Predicted effects of mutations in a nanobody against the HxsD protein of Pseudomonas

The target is the His-Xaa-Ser system protein HxsD from Pseudomonas, and the binder is a nanobody (VHH) of 112 residues. No binding experiment stands behind this account: the structures and the effects of mutations alike are computed by a structure prediction model, not measured.

Target sequence: MIHEITARMDSKMSWDLSITLDSGIYSLSVVQRVVYALASLLNISVQRSEAVIILYIVPTSLAGEGPTLGFDAARELVQRNLTDFALREEIHRETSGLREIIASAALRGAGI
Starting binder sequence: EVQLVESGGGLVQAGGSLRLSCVASGITVRNSILAWYRQPPGNERDWVATILRGITVYADSVKGRFTVSRDNAKNTLYLQMNSLEPEDTATYYCWDARNRIWGQGTLVTVSS

Modelled complex:
Amino acid sequence: MIHEITARMDSKMSWDLSITLDSGIYSLSVVQRVVYALASLLNISVQRSEAVIILYIVPTSLAGEGPTLGFDAARELVQRNLTDFALREEIHRETSGLREIIASAALRGAGI
Amino acid sequence: EVQLVESGGGLVQAGGSLRLSCVASGITVRNSILAWYRQPPGNERDWVATILRGITVYADSVKGRFTVSRDNAKNTLYLQMNSLEPEDTATYYCWDARNRIWGQGTLVTVSS
Repeated sequence: MIHEITARMDSKMSWDLSITLDSGIYSLSVVQRVVYALASLLNISVQRSEAVIILYIVPTSLAGEGPTLGFDAARELVQRNLTDFALREEIHRETSGLREIIASAALRGAGI
Repeated sequence: EVQLVESGGGLVQAGGSLRLSCVASGITVRNSILAWYRQPPGNERDWVATILRGITVYADSVKGRFTVSRDNAKNTLYLQMNSLEPEDTATYYCWDARNRIWGQGTLVTVSS
């Protein structure tokens, strides 16, 4: 479940965004990949407590001027990247058995 | 050295279309976080669109009318602008988020 708390400002002022994530749906690994992928656009701080992961998001500055992108665009970008990396993680997990079979076959071929 | 060179601007009638190009050197467009901004005469630069890893986000004012694409073989980012209105009149800039580099801009004038 995602919950948002925000303060909005005009284009010359920065904004901030917080997103609360269900840690049963989003792993910390997925969250860290999102943070890394967006580091040029957004400063994202991650706080984990029992059942939730909280993202505190502010934009990076645009060459010493206003924010690199607006609040709504940043929210959309974060949400879409969360979905994308969560799907990639699930596909990776579902294919892990095949990778183990391939690796085992290679080791048997080498006579180890 | 990173360079971005915009082209394709010009004078167009309201309702018309233009395609802007941003040719990059020193970076690979496929692997980059790139954006389009515009600066209307006498105003601040406004965010238009950002592309990251196949995810594109747009400002509300252009959503549905503008489309970002890229040609990795030509190392070029495009902005396809349809259904142009006089309010779209601006100098359009390509921006690279990681290096924080601007192009020189290309002027689009939309006449009524």

Residues are numbered sequentially along each chain, so nanobody positions do not follow antibody numbering schemes.

The site on the target combines helices and loops. The helices present Ala37, Leu38, Ala73, Glu76, Leu77, Arg80, Asn81, Asp84, Phe85 and Arg88; the loops present Ser40, Leu41, Thr60, Glu65, Pro67 and Leu69. It is therefore a greasy surface with a charged, polar edge. In the starting design, CDR2 of the binder lies along the helices: Arg53 forms a salt bridge with target Asp84 and a hydrogen bond to Asn81, and Val57 packs against Ala73, Glu76 and Leu77. Binder Ile33 (CDR1) and Trp95 (CDR3) both cover target Leu41. Each mutant below is compared with the running best, which at first is the starting design.

1. The first mutant carries Ile55Trp, in CDR2. Ile55 packs against target Leu77, Arg80 and Asn81. The predicted binding outcome for Ile55Trp, with the running best as the point of comparison, is a gain, and the mutant becomes the running best. Trp55 packs against Arg80, Asn81 and Asp84. Elsewhere, binder Trp47 reaches Gly70 and Leu52 reaches Leu38, while the backbone hydrogen bond from Thr56 to Arg80 disappears. A likely reason is the broader surface that tryptophan offers the helix in this context.

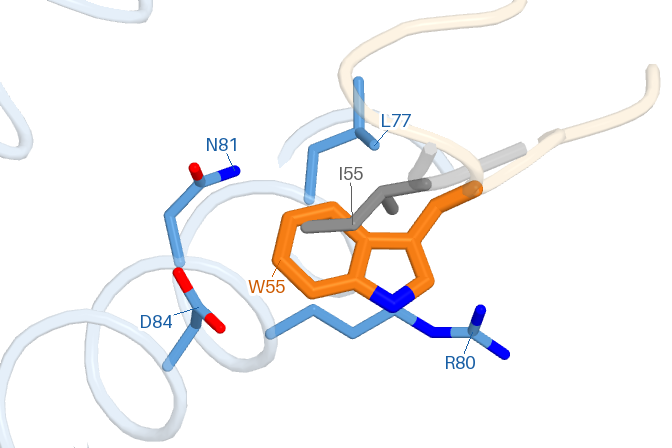
Close-up of Ile55Trp, with the old side chain in gray, the new one in orange and target residues Leu77, Arg80, Asn81 and Asp84 in blue. Dashes in these pictures mark polar contacts in a single prediction; the text goes by what most predictions agree on, which may be fewer bonds.

2. The next mutant combines Leu52His in CDR2 with Trp95Leu in CDR3. Leu52 packs against target Leu38; Trp95 covers Leu41, Leu62 and Thr68. With Leu52His/Trp95Leu, binding is predicted to weaken greatly, and the running best stands. The model finds no reliable placement for this mutant, so its contacts cannot be read. Both mutations give up nonpolar surface facing leucines, which probably hurts, but their shares cannot be separated.

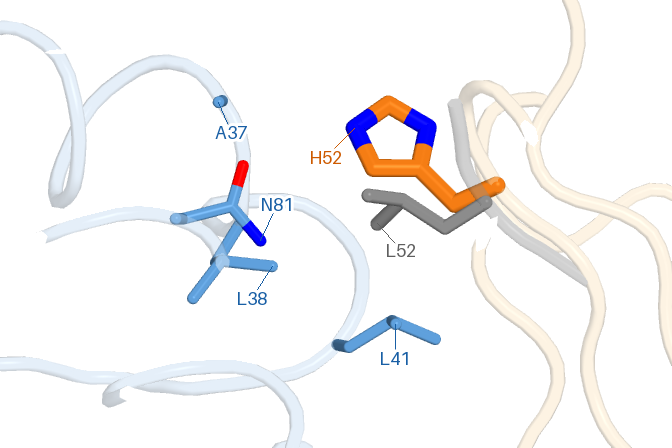
Close-up of Leu52His, laid onto the pose of the earlier design, with target residues Ala37, Leu38, Leu41 and Asn81.

3. This mutant carries Ile33Asn in CDR1 and Leu52Val in CDR2. Ile33 packs against target Leu41, and Leu52 against Leu38. The predicted effect of Ile33Asn/Leu52Val on binding is positive, and the pair is carried forward. The Asn33 side chain hydrogen-bonds to Ser40 and to the backbone of Ala37 while still covering Leu41; Val52 packs against Leu38 and Leu77. Binder Tyr37 leaves Leu62 and the Thr68 backbone for Pro67, which Trp95 now also touches. Asn33 plausibly helps by meeting polar groups that isoleucine cannot satisfy, although the two mutations are not tested apart.

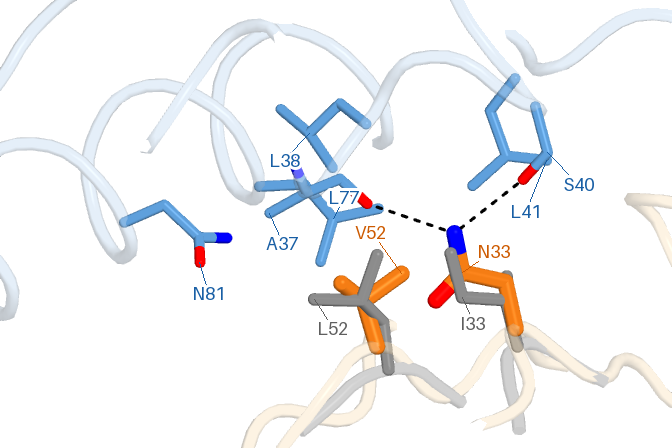
Close-up of Ile33Asn and Leu52Val, with target residues Ala37, Leu38, Ser40, Leu41, Leu77 and Asn81.

4. Asn33Tyr in CDR1 is paired here with Arg100Tyr in CDR3. Asn33 holds the contacts just described; Arg100 only grazes the target loops around Ser40, Thr60 and Pro67. It is through Asn33Tyr/Arg100Tyr that the binder is modified, and its predicted affinity for the target falls sharply. The running best is retained. No trustworthy pose emerges. Tyrosine is much bulkier than asparagine, so crowding at position 33 is a possible cause, but the paired change at 100 leaves this open.

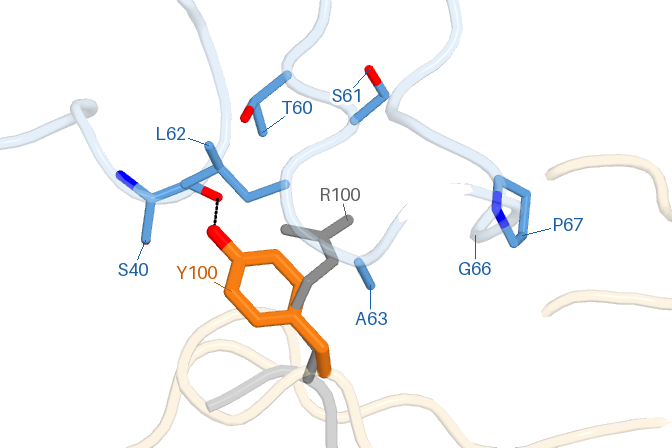
Close-up of Arg100Tyr, with target residues Ser40, Thr60, Ser61, Leu62, Ala63, Gly66 and Pro67.

5. The mutant Asn33Gln/Val52Tyr alters CDR1 and CDR2 together. Asn33 bonds to target Ser40 and the Ala37 backbone, and Val52 packs against Leu38 and Leu77. The predicted binding outcome for Asn33Gln/Val52Tyr, with the running best as the point of comparison, is a large loss, and the mutant is set aside. The model cannot place it with confidence. Glutamine keeps the polar group of asparagine, so size is the likelier problem: both new side chains are longer than those they replace.

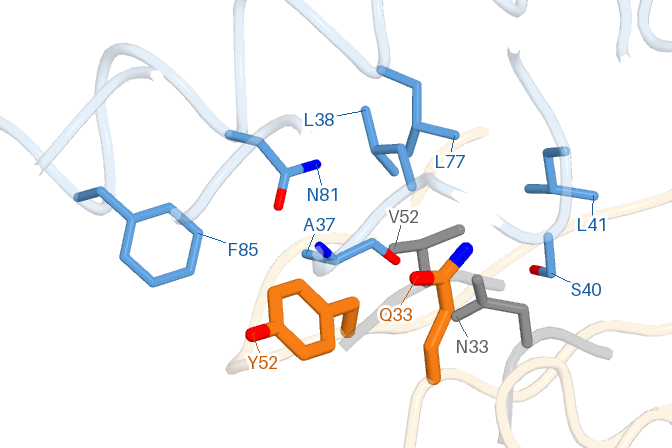
Close-up of Asn33Gln and Val52Tyr, with target residues Ala37, Leu38, Ser40, Leu41, Leu77, Asn81 and Phe85.

6. Two neighbors in CDR2 change in Val52Ala/Arg53Gln. Val52 packs against target Leu38 and Leu77. Arg53 pairs with Asp84, hydrogen-bonds to Asn81 and packs against Phe85, despite the like charge of nearby Arg88. With Val52Ala/Arg53Gln, binding is predicted to weaken greatly, and the running best is unchanged. Ala52 keeps Leu77 but loses Leu38. Gln53 packs against Ala37 and Asn81 and hydrogen-bonds to the Ala37 backbone, but an uncharged side chain cannot replace the salt bridge to Asp84, which probably contributes to the loss.

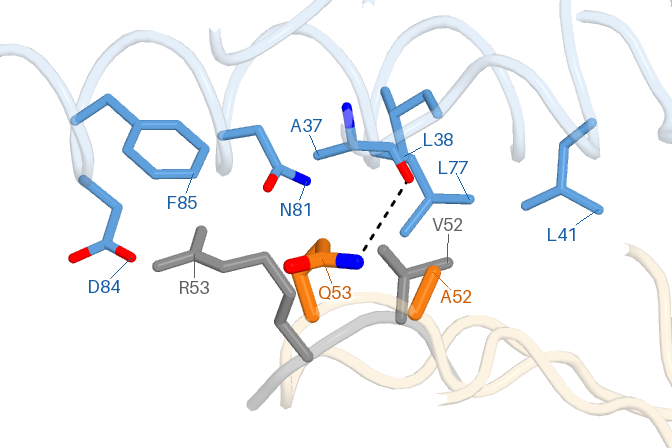
Close-up of Val52Ala and Arg53Gln, with target residues Ala37, Leu38, Leu41, Leu77, Asn81, Asp84 and Phe85.

7. Asn33Ile in CDR1 is joined to Val57Asp in CDR2. Asn33 makes its hydrogen bonds near the start of the target loop, and Val57 packs against Ala73, Glu76 and Leu77. The predicted effect of Asn33Ile/Val57Asp on binding is strongly negative, and the mutant is not carried forward. Its pose is too uncertain to give contacts. An acidic side chain beside target Glu76 is likely to be repelled, though the loss of Asn33 may matter as well.

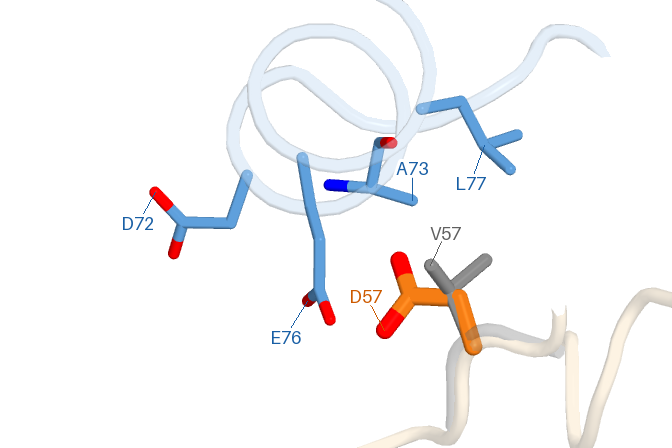
Close-up of Val57Asp, laid onto the pose of the earlier design, with target residues Asp72, Ala73, Glu76 and Leu77.

8. A single mutation, Trp55Glu, is tested in CDR2. In the running best, Trp55 packs against target Arg80 and Asp84. It is through Trp55Glu that the binder is modified, and its predicted affinity for the target falls sharply; the running best remains in place. No dependable arrangement is found for Glu55. The loss belongs to this mutation alone. Repulsion from Asp84 is a plausible reason, apparently not offset by any attraction to Arg80.

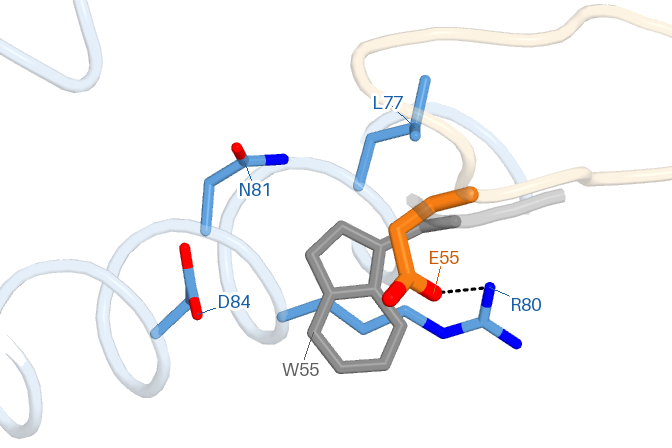
Close-up of Trp55Glu, with target residues Leu77, Arg80, Asn81 and Asp84.

9. Thr50Ile, at the start of CDR2, is also tested alone. Thr50 makes only marginal contact with target Leu41, Leu69 and Leu77. The predicted binding outcome for Thr50Ile, with the running best as the point of comparison, is a large loss, and Thr50 is kept. The mutant has no well-defined pose. The contacts do not explain this result: a nonpolar side chain near three leucines might be expected to do well.

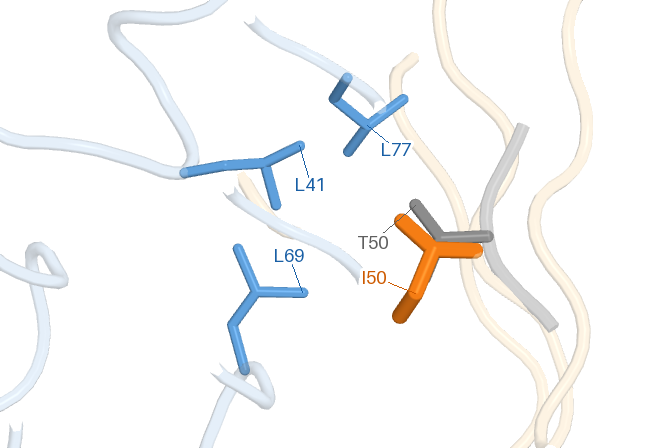
Close-up of Thr50Ile, with target residues Leu41, Leu69 and Leu77.

10. Arg53Tyr changes CDR2 alone. Arg53 forms the salt bridge with target Asp84, bonds to Asn81 and packs against Phe85. With Arg53Tyr, binding is predicted to weaken greatly, and Arg53 stays in the running best. The model offers no firm position for Tyr53. Tyrosine is aromatic and could in principle suit Phe85, but it carries no positive charge for Asp84, which is the probable reason for the loss.

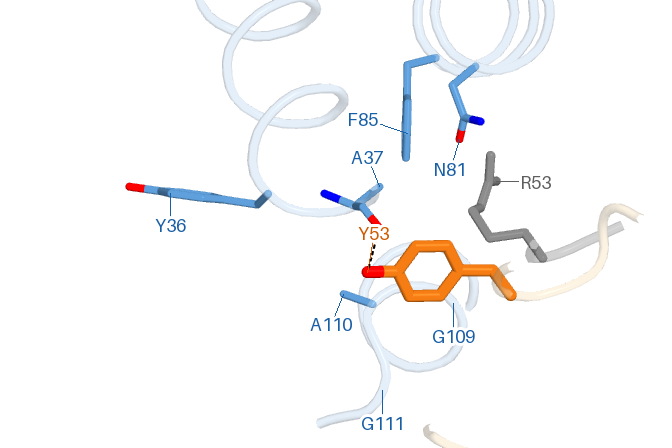
Close-up of Arg53Tyr, with target residues Tyr36, Ala37, Asn81, Phe85, Gly109, Ala110 and Gly111.

11. Val29Ile in CDR1 accompanies Trp55Ile in CDR2. Val29 has no lasting contact with the target; Trp55 packs against Arg80 and Asp84. The predicted effect of Val29Ile/Trp55Ile on binding is positive, and this mutant becomes the running best. Ile29 still makes no lasting contact, while Ile55 packs against Arg80 and Asn81. Binder Arg53 now also packs against Ala37, and the Thr56 backbone regains its hydrogen bond to Arg80. The smaller side chain at 55 may leave room for that bond, but the share of Val29Ile is unknown.

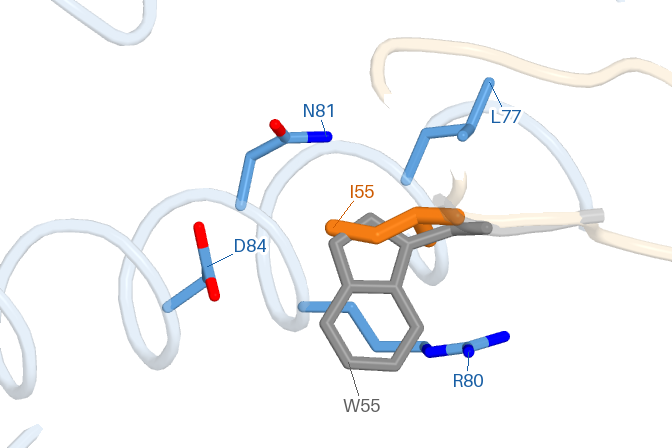
Close-up of Trp55Ile, with target residues Leu77, Arg80, Asn81 and Asp84.

12. Thr56Gln in CDR2 is combined with Trp95Ile in CDR3. Thr56 bonds to target Arg80 through its backbone, and Trp95 packs against Leu41 and Pro67. It is through Thr56Gln/Trp95Ile that the binder is modified, and its predicted affinity for the target falls sharply, so the running best is kept. Gln56 preserves the backbone bond, but Ile95 has no stable contact. Binder Trp102 also loses Pro67, and Arg100 loses its bond to the Ser40 backbone. Isoleucine is probably too small to cover what tryptophan covers, although Thr56Gln may contribute.

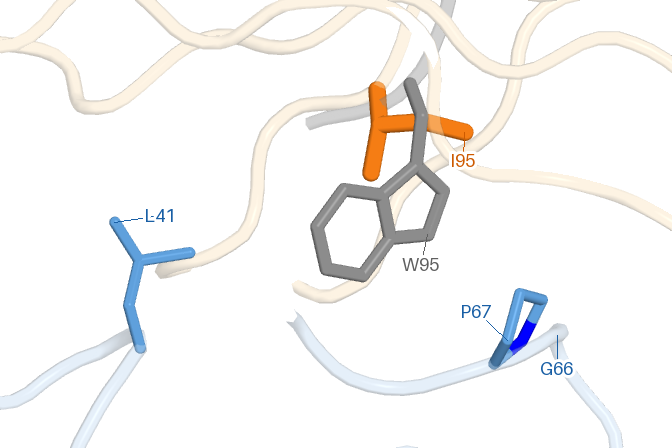
Close-up of Trp95Ile, with target residues Leu41, Gly66 and Pro67.

13. Asn33Ile/Val52Leu restores the starting residues at both positions. Asn33 bonds to target Ser40 and the Ala37 backbone, and Val52 packs against Leu38 and Leu77. The predicted binding outcome for Asn33Ile/Val52Leu, with the running best as the point of comparison, is a large loss, and neither mutation is kept. Ile33 retains only Leu41, and Leu52 merely skims its surroundings. Binder Tyr37 returns to Leu62 and the Thr68 backbone, and both Tyr37 and Trp95 leave Pro67. The lost hydrogen bonds of Asn33 are a likely factor, not an isolated one.

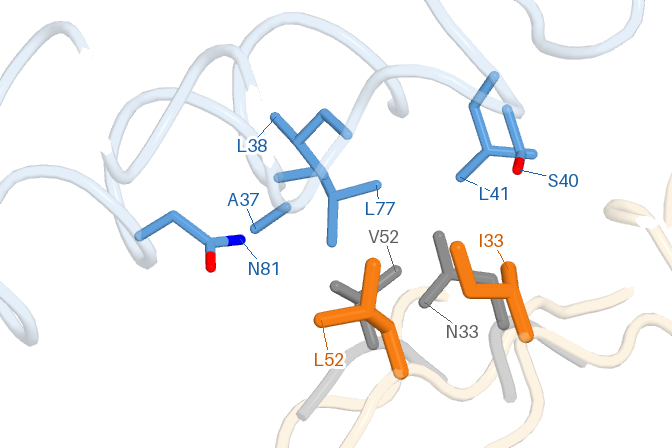
Close-up of Asn33Ile and Val52Leu, with target residues Ala37, Leu38, Ser40, Leu41, Leu77 and Asn81.

14. Ile55Leu/Thr56Glu changes adjacent CDR2 residues. Ile55 packs against target Arg80 and Asn81, and the Thr56 backbone bonds to Arg80. With Ile55Leu/Thr56Glu, binding is predicted to weaken greatly, and the running best holds. The predicted pose is unreliable, so neither new residue has readable contacts. Leucine resembles isoleucine in size and polarity, which makes the new charge at 56 the more drastic change, but the pair does not show which mutation is responsible.

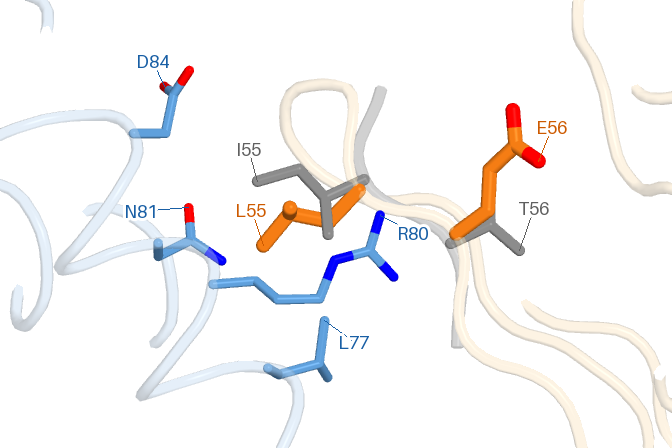
Close-up of Ile55Leu and Thr56Glu, laid onto the pose of the earlier design, with target residues Leu77, Arg80, Asn81 and Asp84.

15. Asn33Phe in CDR1 is paired with Val52Glu in CDR2. Asn33 supplies hydrogen bonds to the target's Ser40 region, and Val52 sits against Leu38 and Leu77. The predicted effect of Asn33Phe/Val52Glu on binding is strongly negative, and the mutant is dropped. The model does not settle on a binding pose. A charged glutamate facing two leucines is probably unfavorable, and phenylalanine cannot make the side-chain hydrogen bonds of Asn33; the two effects remain entangled.

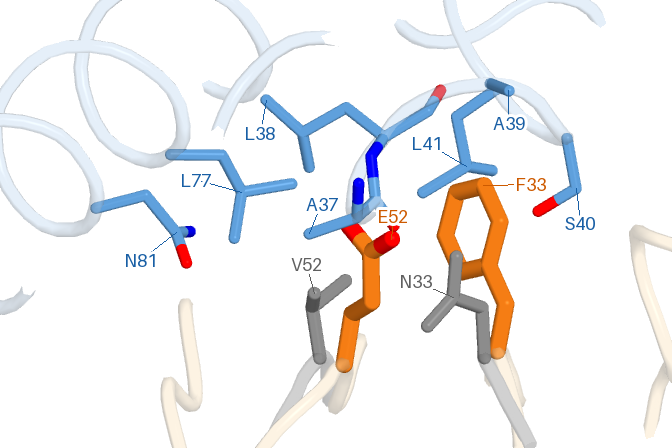
Close-up of Asn33Phe and Val52Glu, laid onto the pose of the earlier design, with target residues Ala37, Leu38, Ala39, Ser40, Leu41, Leu77 and Asn81.

16. Thr56Leu is tested alone in CDR2. Thr56 hydrogen-bonds to target Arg80 through its backbone. It is through Thr56Leu that the binder is modified, and its predicted affinity for the target falls, plainly though not drastically; Thr56 is retained. Leu56 keeps the backbone bond, so that bond cannot account for the loss. Instead, contacts shift elsewhere: binder Tyr37 and Trp95 leave Pro67, and Arg53 leaves Ala37. Why a leucine here should cause this is not clear from the contacts.

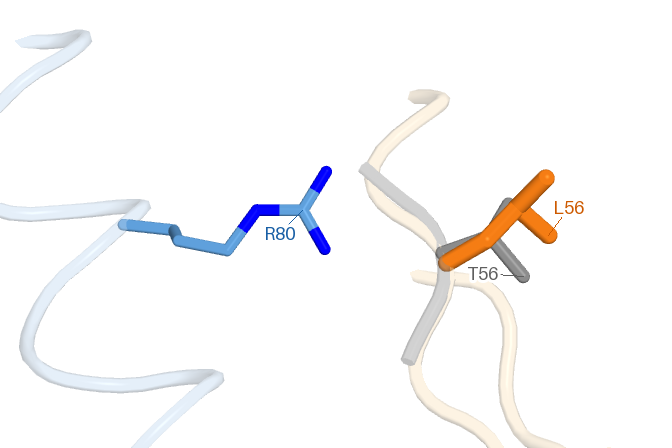
Close-up of Thr56Leu, with target residue Arg80.

The overall best is the Val29Ile/Trp55Ile mutant of paragraph 11. Relative to the starting design it carries Val29Ile, Ile33Asn and Leu52Val, with isoleucine again at position 55, and its predicted gain over that design is large.

Final binder sequence: EVQLVESGGGLVQAGGSLRLSCVASGITIRNSNLAWYRQPPGNERDWVATIVRGITVYADSVKGRFTVSRDNAKNTLYLQMNSLEPEDTATYYCWDARNRIWGQGTLVTVSS

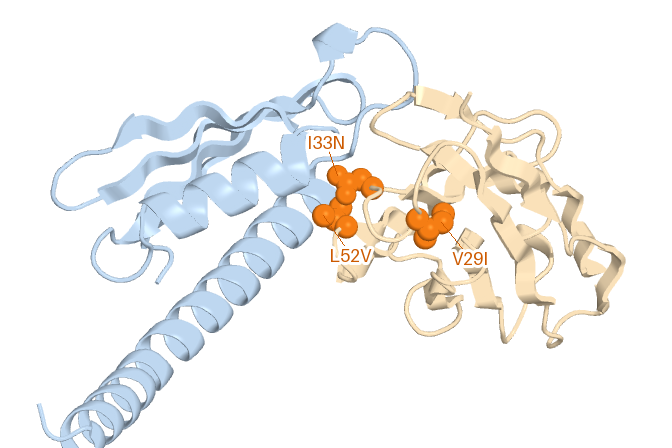
The whole final complex, with the target in pale blue, the binder in pale orange and the side chains that differ from the starting design as orange spheres.

What this target wants from a binder

The predictions favor a CDR2 that matches the helices residue by residue. Position 53 needs a positive charge for target Asp84; arginine also reaches Asn81 and Phe85, and tyrosine alone in its place is predicted to be very costly. Position 52 favors a compact nonpolar residue against Leu38 and Leu77: valine is in the best design, while alanine, leucine, tyrosine, histidine and glutamate all appear in losing pairs. Position 55 favors a nonpolar side chain. Tryptophan and isoleucine each do well in their own context, and glutamate should be avoided. Position 57 appears to want a small nonpolar residue and no acid near Glu76, though that evidence comes from a pair.

At position 33, asparagine suits the polar groups of Ser40 and the Ala37 backbone. Isoleucine, glutamine, tyrosine and phenylalanine all accompany large predicted losses, but always with a second mutation. At position 95, tryptophan covers Leu41 and Pro67, and smaller nonpolar residues look poor, again only in pairs. Threonine is best left at positions 50 and 56, where single changes to isoleucine and leucine, respectively, are predicted to hurt for reasons the contacts do not reveal. Overall, the predictions favor keeping the charge at 53, the compact fit at 52 and the aromatic cover at 95, and avoiding acids along CDR2.